# Fitting a minibinder to a DUF2249 protein

A single tyrosine sits among the many arginines of a mostly helical site on a DUF2249 domain-containing protein from Actinomycetota. That protein is the target here, and the binder is a 65-residue minibinder with three helices.

The target sequence, which may be one domain of the protein: MPSDPTTSSLTRVLTRALRGLGEAGYPDDASRLAAAGWVALRRTHPVEARQLNGLLHYLARLPEQTEPATDEPKESTVTTEDKQLDVRAELPARRHELIFATYAGLAPGEAFVLINDHDPKPLYYQFSAEHADAFSWEYLEQGPATWRVRIGHTGEGAPTAEA

The starting binder: MKKKIKKVLKKLAKIYKENEHGDDYYRLVSDEVEKFLEENGLEVSEKAIWDFIEEYTEEIQELLN

Predicted starting complex, target first:
């Protein structure tokens, strides 16, 4: 999988700049841009995309100075009928595929509960970059051993996501 | 040190290969780098771990080919 020297150089510059932004106290902004770069590169430049994916995980470990609006004032309805996807027993290599396939199978208005053994925060940014406003994300349990996130299909046929 | 680094990079490349479709690989990679840094009396911090990975990104790619 040969790297394109220009793309590799630009990705290195981007990665360093976004790392700096995150370390300056803006890890949410840096993460959103890193995920956008990851989406742009992952199918044609997997080496470069890997750098940005790694950056997402690094940024998730940085202390937050400016918290994104993740305060859960929007109390989700208590609904236990949502299907569960427990990936803790799955090989790490299969987890991403299973999660995105499960999401792709949702009808508008449906949701599932992801059960994971660590904070799937990088996945949130990847969903944001790939599915814009077409998904919902709600933490139901935040560790330390078990993480539960309700991931839903909002039914928003993203007006900007024309054919 | 070069020999020890090469061994660690082979381990990292194996993790990347085994997890090419997953998104958990960084945690596994960072754990290996942390262990390497500790064993050799080097600074251990999130920054140091990321610096190591960034430094050897191209060599890891070579091992994947």
């Amino acid at each position: 999988m040969p790297s394109d020297p220009t793309t590799s150089s630009l990705t290195r510059v981007l990665t360093r700049a976004l790392r700096g932004l995150g370390e300056a106290g803006y890890p949410d902004d840096a993460s959103r841009l890193a995920a956008a770069g990851w989406v742009a590169l992952r199918r044609t430049h997997p080496v470069e995309a890997r750098q940005l994916n790694g950056l997402l995980h690094y940024l998730a470990r940085l202390p937050e100075q400016t918290e994104p609006a993740t305060d859960e004032p929007k109390e989700s309805t208590v609904t236990t009928e949502d299907k569960q996807l427990d990936v803790r027993a799955e090989l790490p290599a299969r987890r991403h595929e299973l999660i995105f396939a499960t999401y792709a199978g949702l009808a508008p208005g449906e949701a599932f509960v992801l059960i994971n053994d660590h904070d799937p925060k990088p996945l949130y940014y990847q969903f944001s970059a790939e599915h814009a406003d077409a998904f919902s994300w709600e933490y139901l349990e935040q560790g330390p051993a078990t993480w539960r996130v309700r991931i839903g299909h909002t039914g928003e046929g993203a007006p900007t996501a024309e054919a | 040190m070069k020999k020890k680094i090469k061994k660690v990079l082979k381990k990292l490349a194996k993790i990347y290969k085994e997890n090419e479709h997953g998104d958990d690989y960084y945690r596994l990679v960072s754990d290996e780098v942390e262990k390497f840094l500790e064993e050799n009396g080097l600074e251990v911090s999130e920054k140091a771990i990321w610096d190591f990975i960034e430094e050897y990104t191209e060599e890891i790619q070579e091992l994947l080919n």

Every structure and outcome below comes from computation, with nothing measured at the bench. Each step makes one or two substitutions in the working design, the best binder so far, and is judged against it.

Step 1. Between the working design and an R27A, E54K variant, the better predicted binder is the working design, by far. The binder's R27, on helix 2, hydrogen-bonds to target H118, while its E54, on helix 3, forms salt bridges with target R16 and R19. The variant has no reliable placement. A lysine facing those arginines may be repelled, though the loss of R27 could also matter.

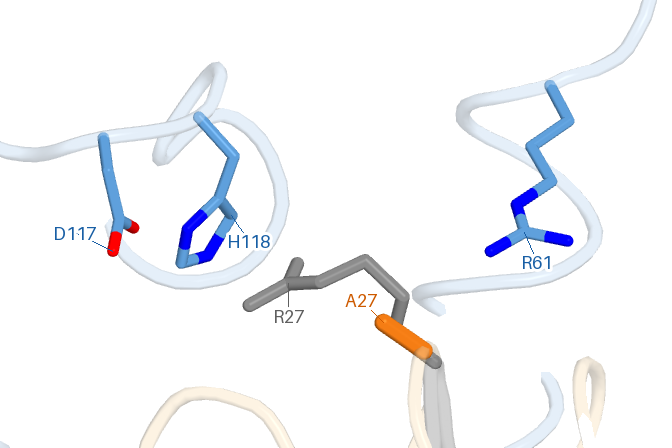
R27A overlaid on the earlier pose, with the old side chain gray, the new one orange and target R61, D117 and H118 blue. In every panel, a dashed line is a polar contact in that particular model; the text goes by what most predictions agree on, which may be fewer bonds.

Step 2. For S30E with W50S, the predicted effect on binding is unfavorable. On helix 3, the binder's W50 lies across target T15, R19, G54, L55 and Y58, and on helix 2 its S30 hydrogen-bonds to target R61. The variant's position is uncertain. Serine probably cannot cover the surface that tryptophan does, but the two effects cannot be separated.

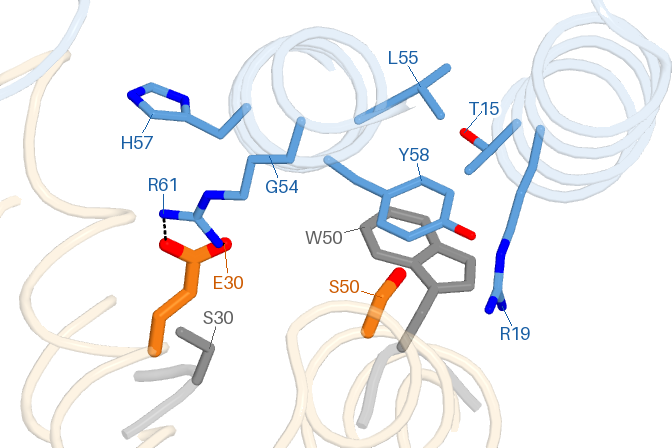
W50S and S30E among target T15, R19, L55, Y58 and R61.

Step 3. Honestly, the H21L, W50Y mutant looks like a wash in the prediction. The binder's new Y50 still meets target R19, L55 and Y58 but no longer T15 or G54, and loop position 21 loses only a faint touch on target A93. Another aromatic ring seems tolerable at 50, at least alongside H21L. The starting binder remains the working design.

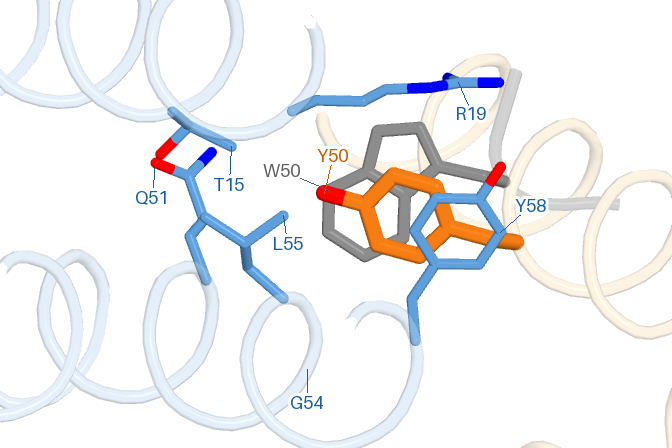
W50Y beside target T15, R19, G54, L55 and Y58.

Step 4. Of the working design and an E46D, L64I variant, the variant is predicted to bind better. Both positions lie on helix 3. Like the longer glutamate, D46 rests against target Y58 and forms a salt bridge with target R61, while either residue at 64 only grazes target R50. The contacts do not explain the gain. Both substitutions carry forward.

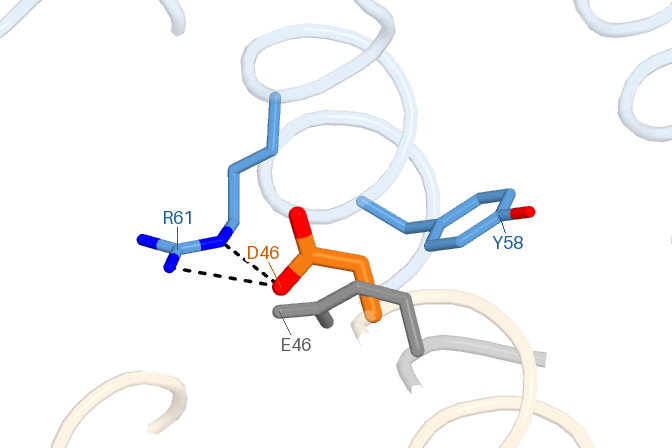
E46D next to target Y58 and R61.

Step 5. The computed effect of D24L on binding is unfavorable. In the loop before helix 2, the binder's D24 leans on target P92, pairs with target R95 and hydrogen-bonds to target H118. Leucine has no charge or polar group to offer, and merely brushes target N53 and H57. Losing those polar bonds probably explains the drop, and D24 stays.

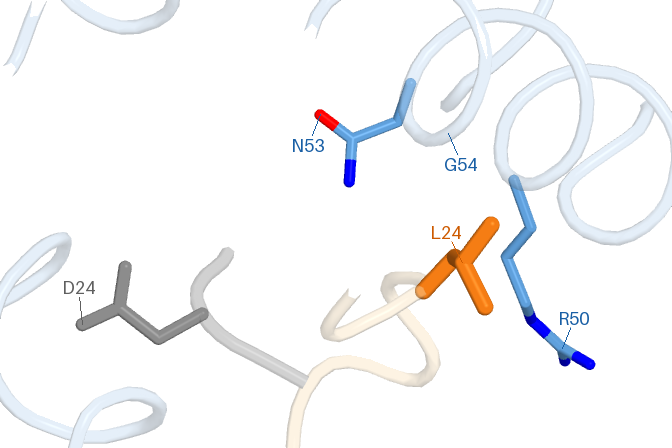
D24L near target R50, N53 and G54, with the old binder overlaid on the new pose.

Step 6. The R27N, D51R mutant looks like an improvement in predicted binding. The binder's R27 had paired with target D117 while sitting near the like-charged target R95; neutral N27 hydrogen-bonds to target R61 instead. On helix 3, position 51 trades a salt bridge with target R19 for one with target E23, and lies against R19 despite their shared charge. Either change could be responsible, and both are kept.

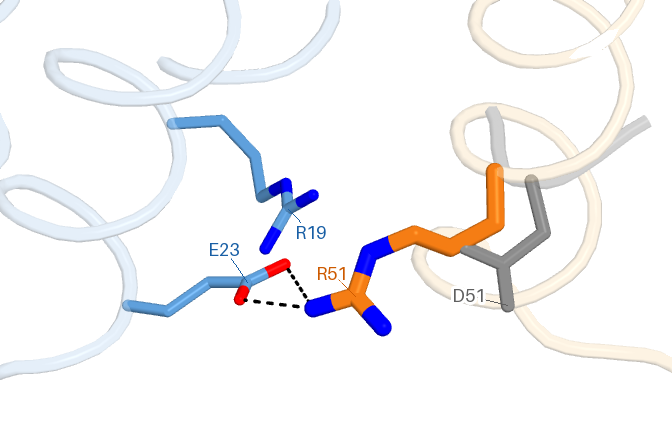
D51R with target R19 and E23.

Step 7. Set against a K47R, E54Y variant, the working design is expected to bind far better. The binder's K47, on helix 3, hardly reaches target E23 and Y58, whereas its E54 bridges target R16 and R19. No dependable pose emerges for the variant. The missing negative charge is the likelier cause, though it is not isolated here.

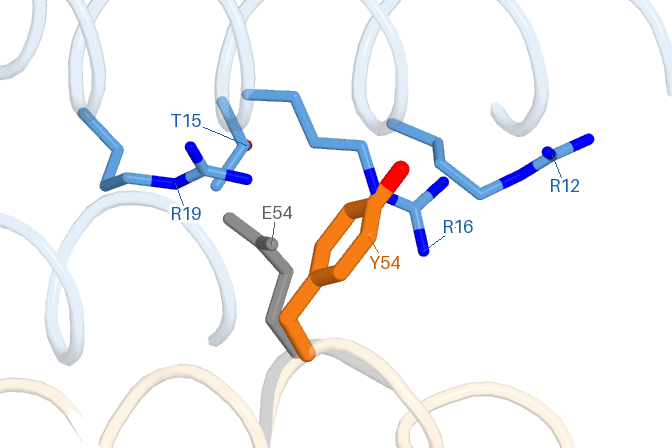
E54Y overlaid on the earlier pose, near target R12, T15, R16 and R19.

Step 8. For D23T, the predicted effect on binding is strongly favorable. This binder loop residue already nestles against target W38, N53 and H96, with a backbone hydrogen bond to N53. Threonine keeps all that, adding a hydrogen bond to H96 and a backbone one to target H57. Binder S30 also regains its bond to target R61, lost in step 4. A small, uncharged hydroxyl side chain seems to suit this partly aromatic niche, and T23 joins the working design.

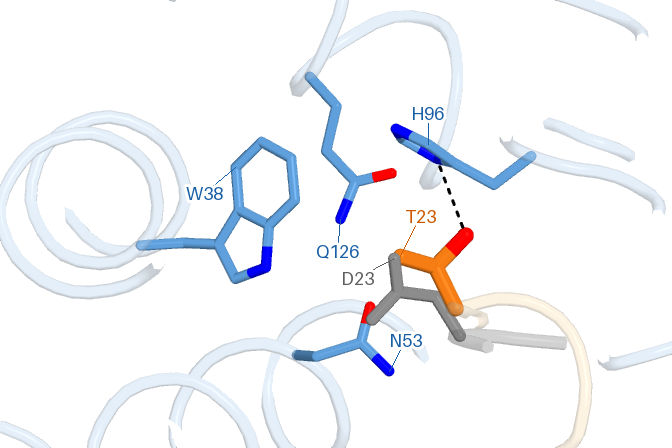
D23T among target W38, N53, H96 and Q126.

Step 9. The D46P, K47L mutant looks like a large setback in modelled binding. The binder's P46 still touches target Y58 and R61 but cannot form the salt bridge, and its L47 settles against Y58. Farther away, binder T23 loses its bonds to target H57 and H96. The lost charge, or proline's constraint on the backbone, may shift how the binder sits.

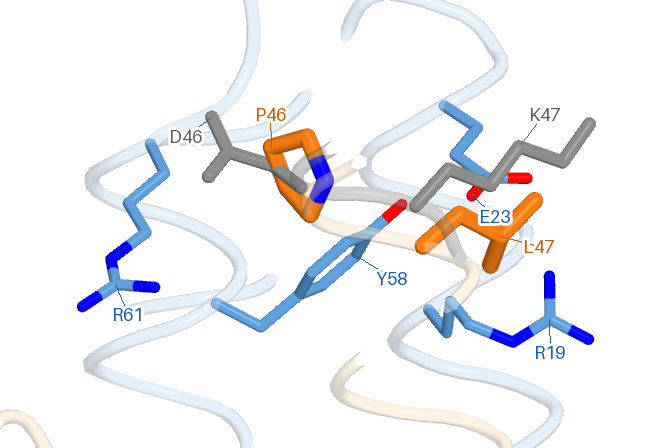
D46P and K47L near target R19, E23, Y58 and R61.

Step 10. Of the working design and a W50F, R51D variant, the better predicted binder is the working design. The binder's F50 touches target T15, R19, L55 and Y58, and its D51 pairs with R19, giving up target E23. Meanwhile binder E54 loses its salt bridges to target R16 and R19. That indirect loss may be the cost, and either substitution could cause it.

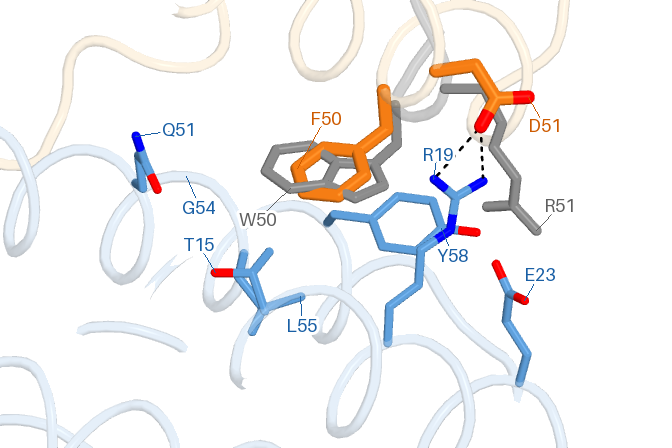
W50F and R51D beside target T15, R19, E23, L55 and Y58.

Step 11. E54K alone has a strongly unfavorable computed effect on binding. It puts a positive charge where glutamate paired with target R16 and R19, and the binder can no longer be placed with confidence. Repulsion is the natural reading. This substitution could have been enough to sink step 1, although that does not show R27A to be harmless.

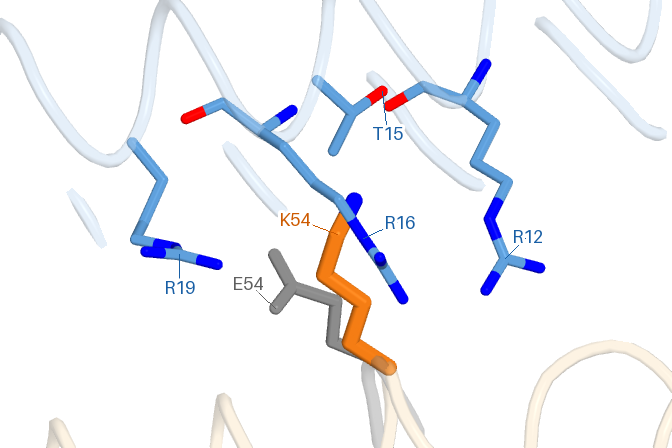
E54K overlaid on the earlier pose, facing target R12, T15, R16 and R19.

Step 12. Honestly, the D24S, K47Q mutant looks like a long step backward in the prediction. The binder's D24 engages target R95 and H118, while its K47 is peripheral. The variant finds no convincing position. Together with step 5, this suggests that 24 needs its carboxylate, though K47Q may share the blame.

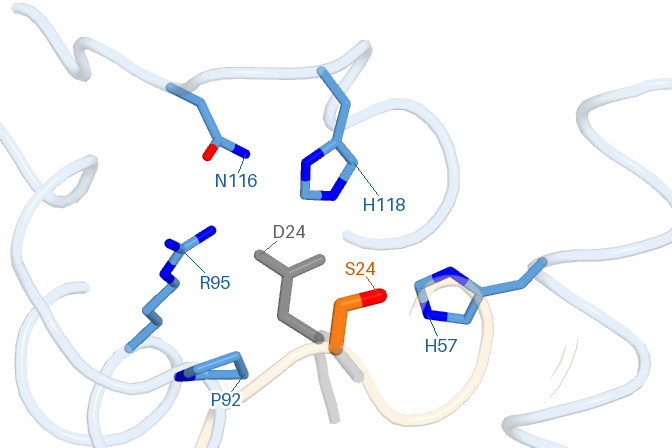
D24S overlaid on the earlier pose, near target H57, P92, R95 and H118.

Step 13. Compared with a G22M, D46E variant, the working design is predicted to bind much better. In the binder's loop, M22 presses on target P92, which glycine scarcely reached. Binder E46 keeps the salt bridge to target R61 but leaves target Y58. Binder T23 stops packing against target W38 and N53, and binder N19 loses its hydrogen bond to the backbone of target A93. Methionine's bulk may displace the loop, but neither substitution is tested alone.

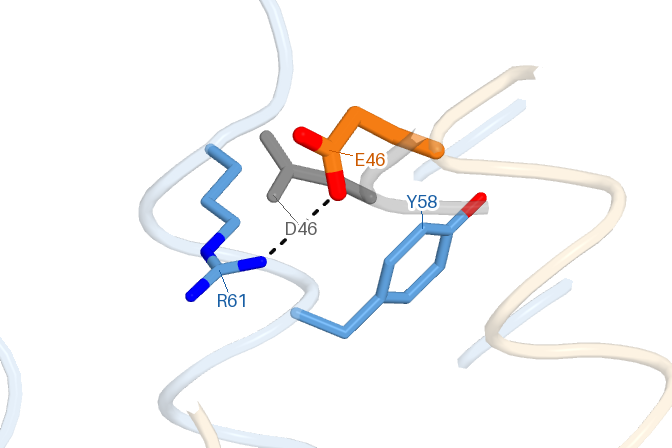
D46E next to target Y58 and R61.

Step 14. The predicted effect of Y25K on binding is strongly unfavorable. This binder loop tyrosine only skims target R50, N53 and P92, yet the lysine variant has no trustworthy pose. Such light contacts do not explain so large a drop.

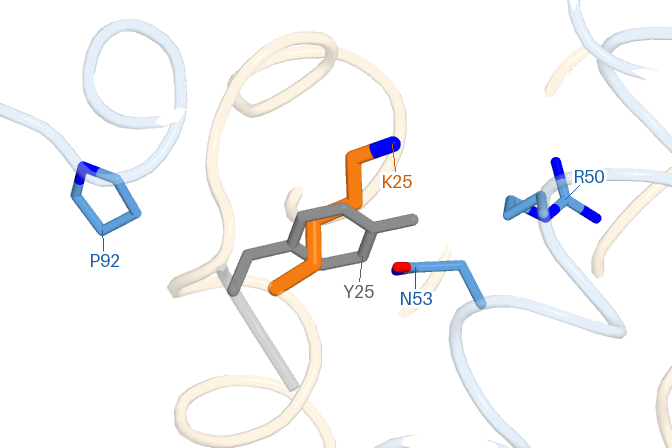
Y25K overlaid on the earlier pose, near target R50, N53 and P92.

Step 15. The Y25L mutant looks like a major loss in expected binding. Leucine just grazes target P92. Binder N19 loses its bond to target A93, and binder T23 its packing against target W38 and N53, although binder N27 and W50 pick up target H118 and T15, respectively. Since both a charged and a hydrophobic replacement fare badly, the tyrosine may help hold the loop in shape.

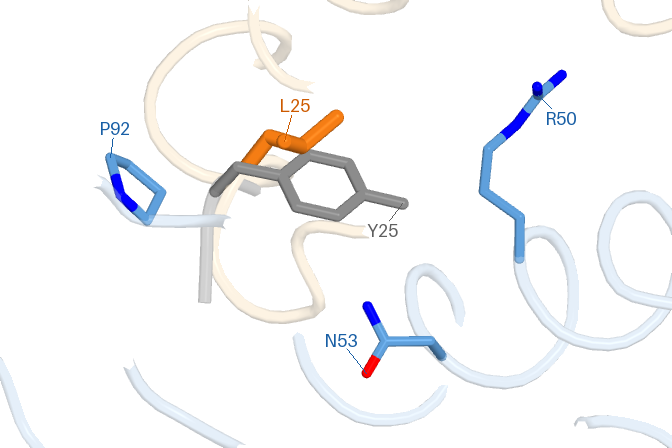
Y25L beside target R50, N53 and P92.

Step 16. Between the working design and an E54D, Q61W variant, the prediction heavily favors the working design. On helix 3, the binder's E54 reaches target R16 and R19, and its Q61 rests on target V47 and hydrogen-bonds to target R50. The variant cannot be placed reliably. Aspartate may be too short despite its charge, tryptophan may be too bulky, or both.

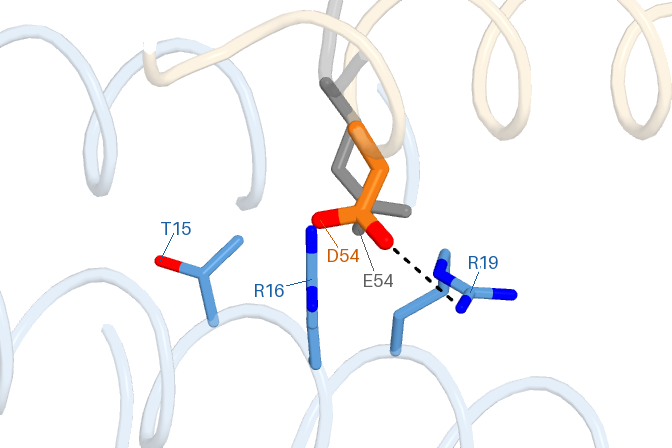
E54D overlaid on the earlier pose, near target T15, R16 and R19.

Step 17. For T23L with R51Q, the computed effect on binding is strongly unfavorable. The binder's L23 still fits against target W38, N53 and H96 but lacks the hydrogen bonds to target H57 and H96. Glutamine at binder position 51 gives up the salt bridge to target E23, and binder S30 lets go of target R61. Packing alone apparently cannot replace these polar bonds, though each substitution's share is unknown.

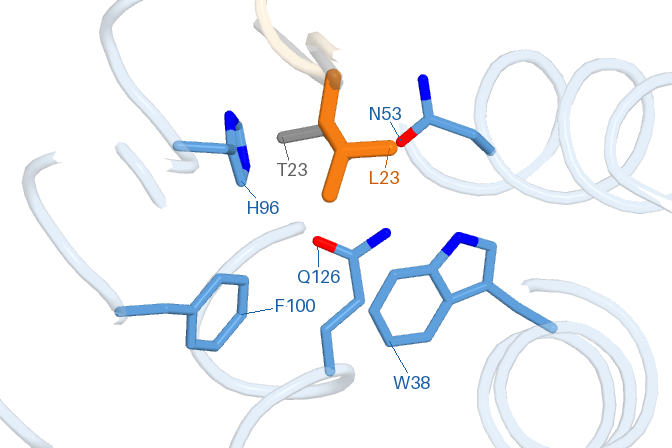
T23L among target W38, N53, H96, F100 and Q126.

The best design overall is the one from step 8. It carries D23T, R27N, E46D, D51R and L64I, and is predicted to bind far better than the start.

Its sequence: MKKKIKKVLKKLAKIYKENEHGTDYYNLVSDEVEKFLEENGLEVSDKAIWRFIEEYTEEIQELIN

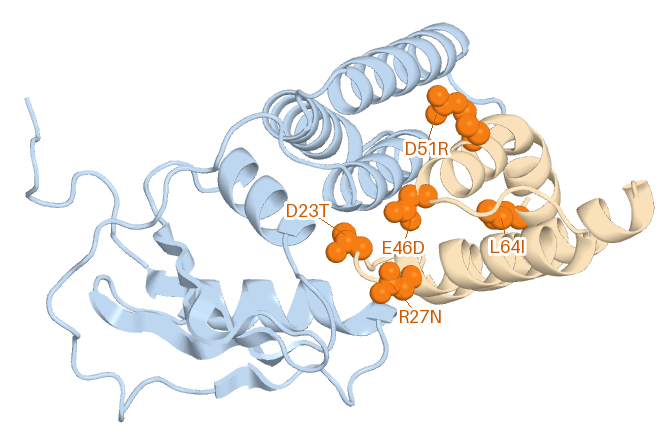
The final complex, with the target pale blue, the binder pale orange and side chains that differ from the start as orange spheres.

So what does this target want? In the binder's loop, the predictions favor threonine at 23, tucked against target W38, N53 and H96, and aspartate at 24 for target R95 and H118. They also favor tyrosine at 25, despite its light contacts. On helix 2, the best design offers target R61 small polar partners at 27 and 30.

Along helix 3, the predictions favor glutamate at 54 for target R16 and R19. With less certainty, because the evidence comes from paired substitutions, they favor aspartate at 46 for target R61, a large aromatic at 50 over target L55 and Y58, and arginine at 51 for target E23. They argue against lysine at 54, leucine at 24 and lysine or leucine at 25, and more tentatively against bulk at 22, leucine at 23, proline at 46 and a small side chain at 50.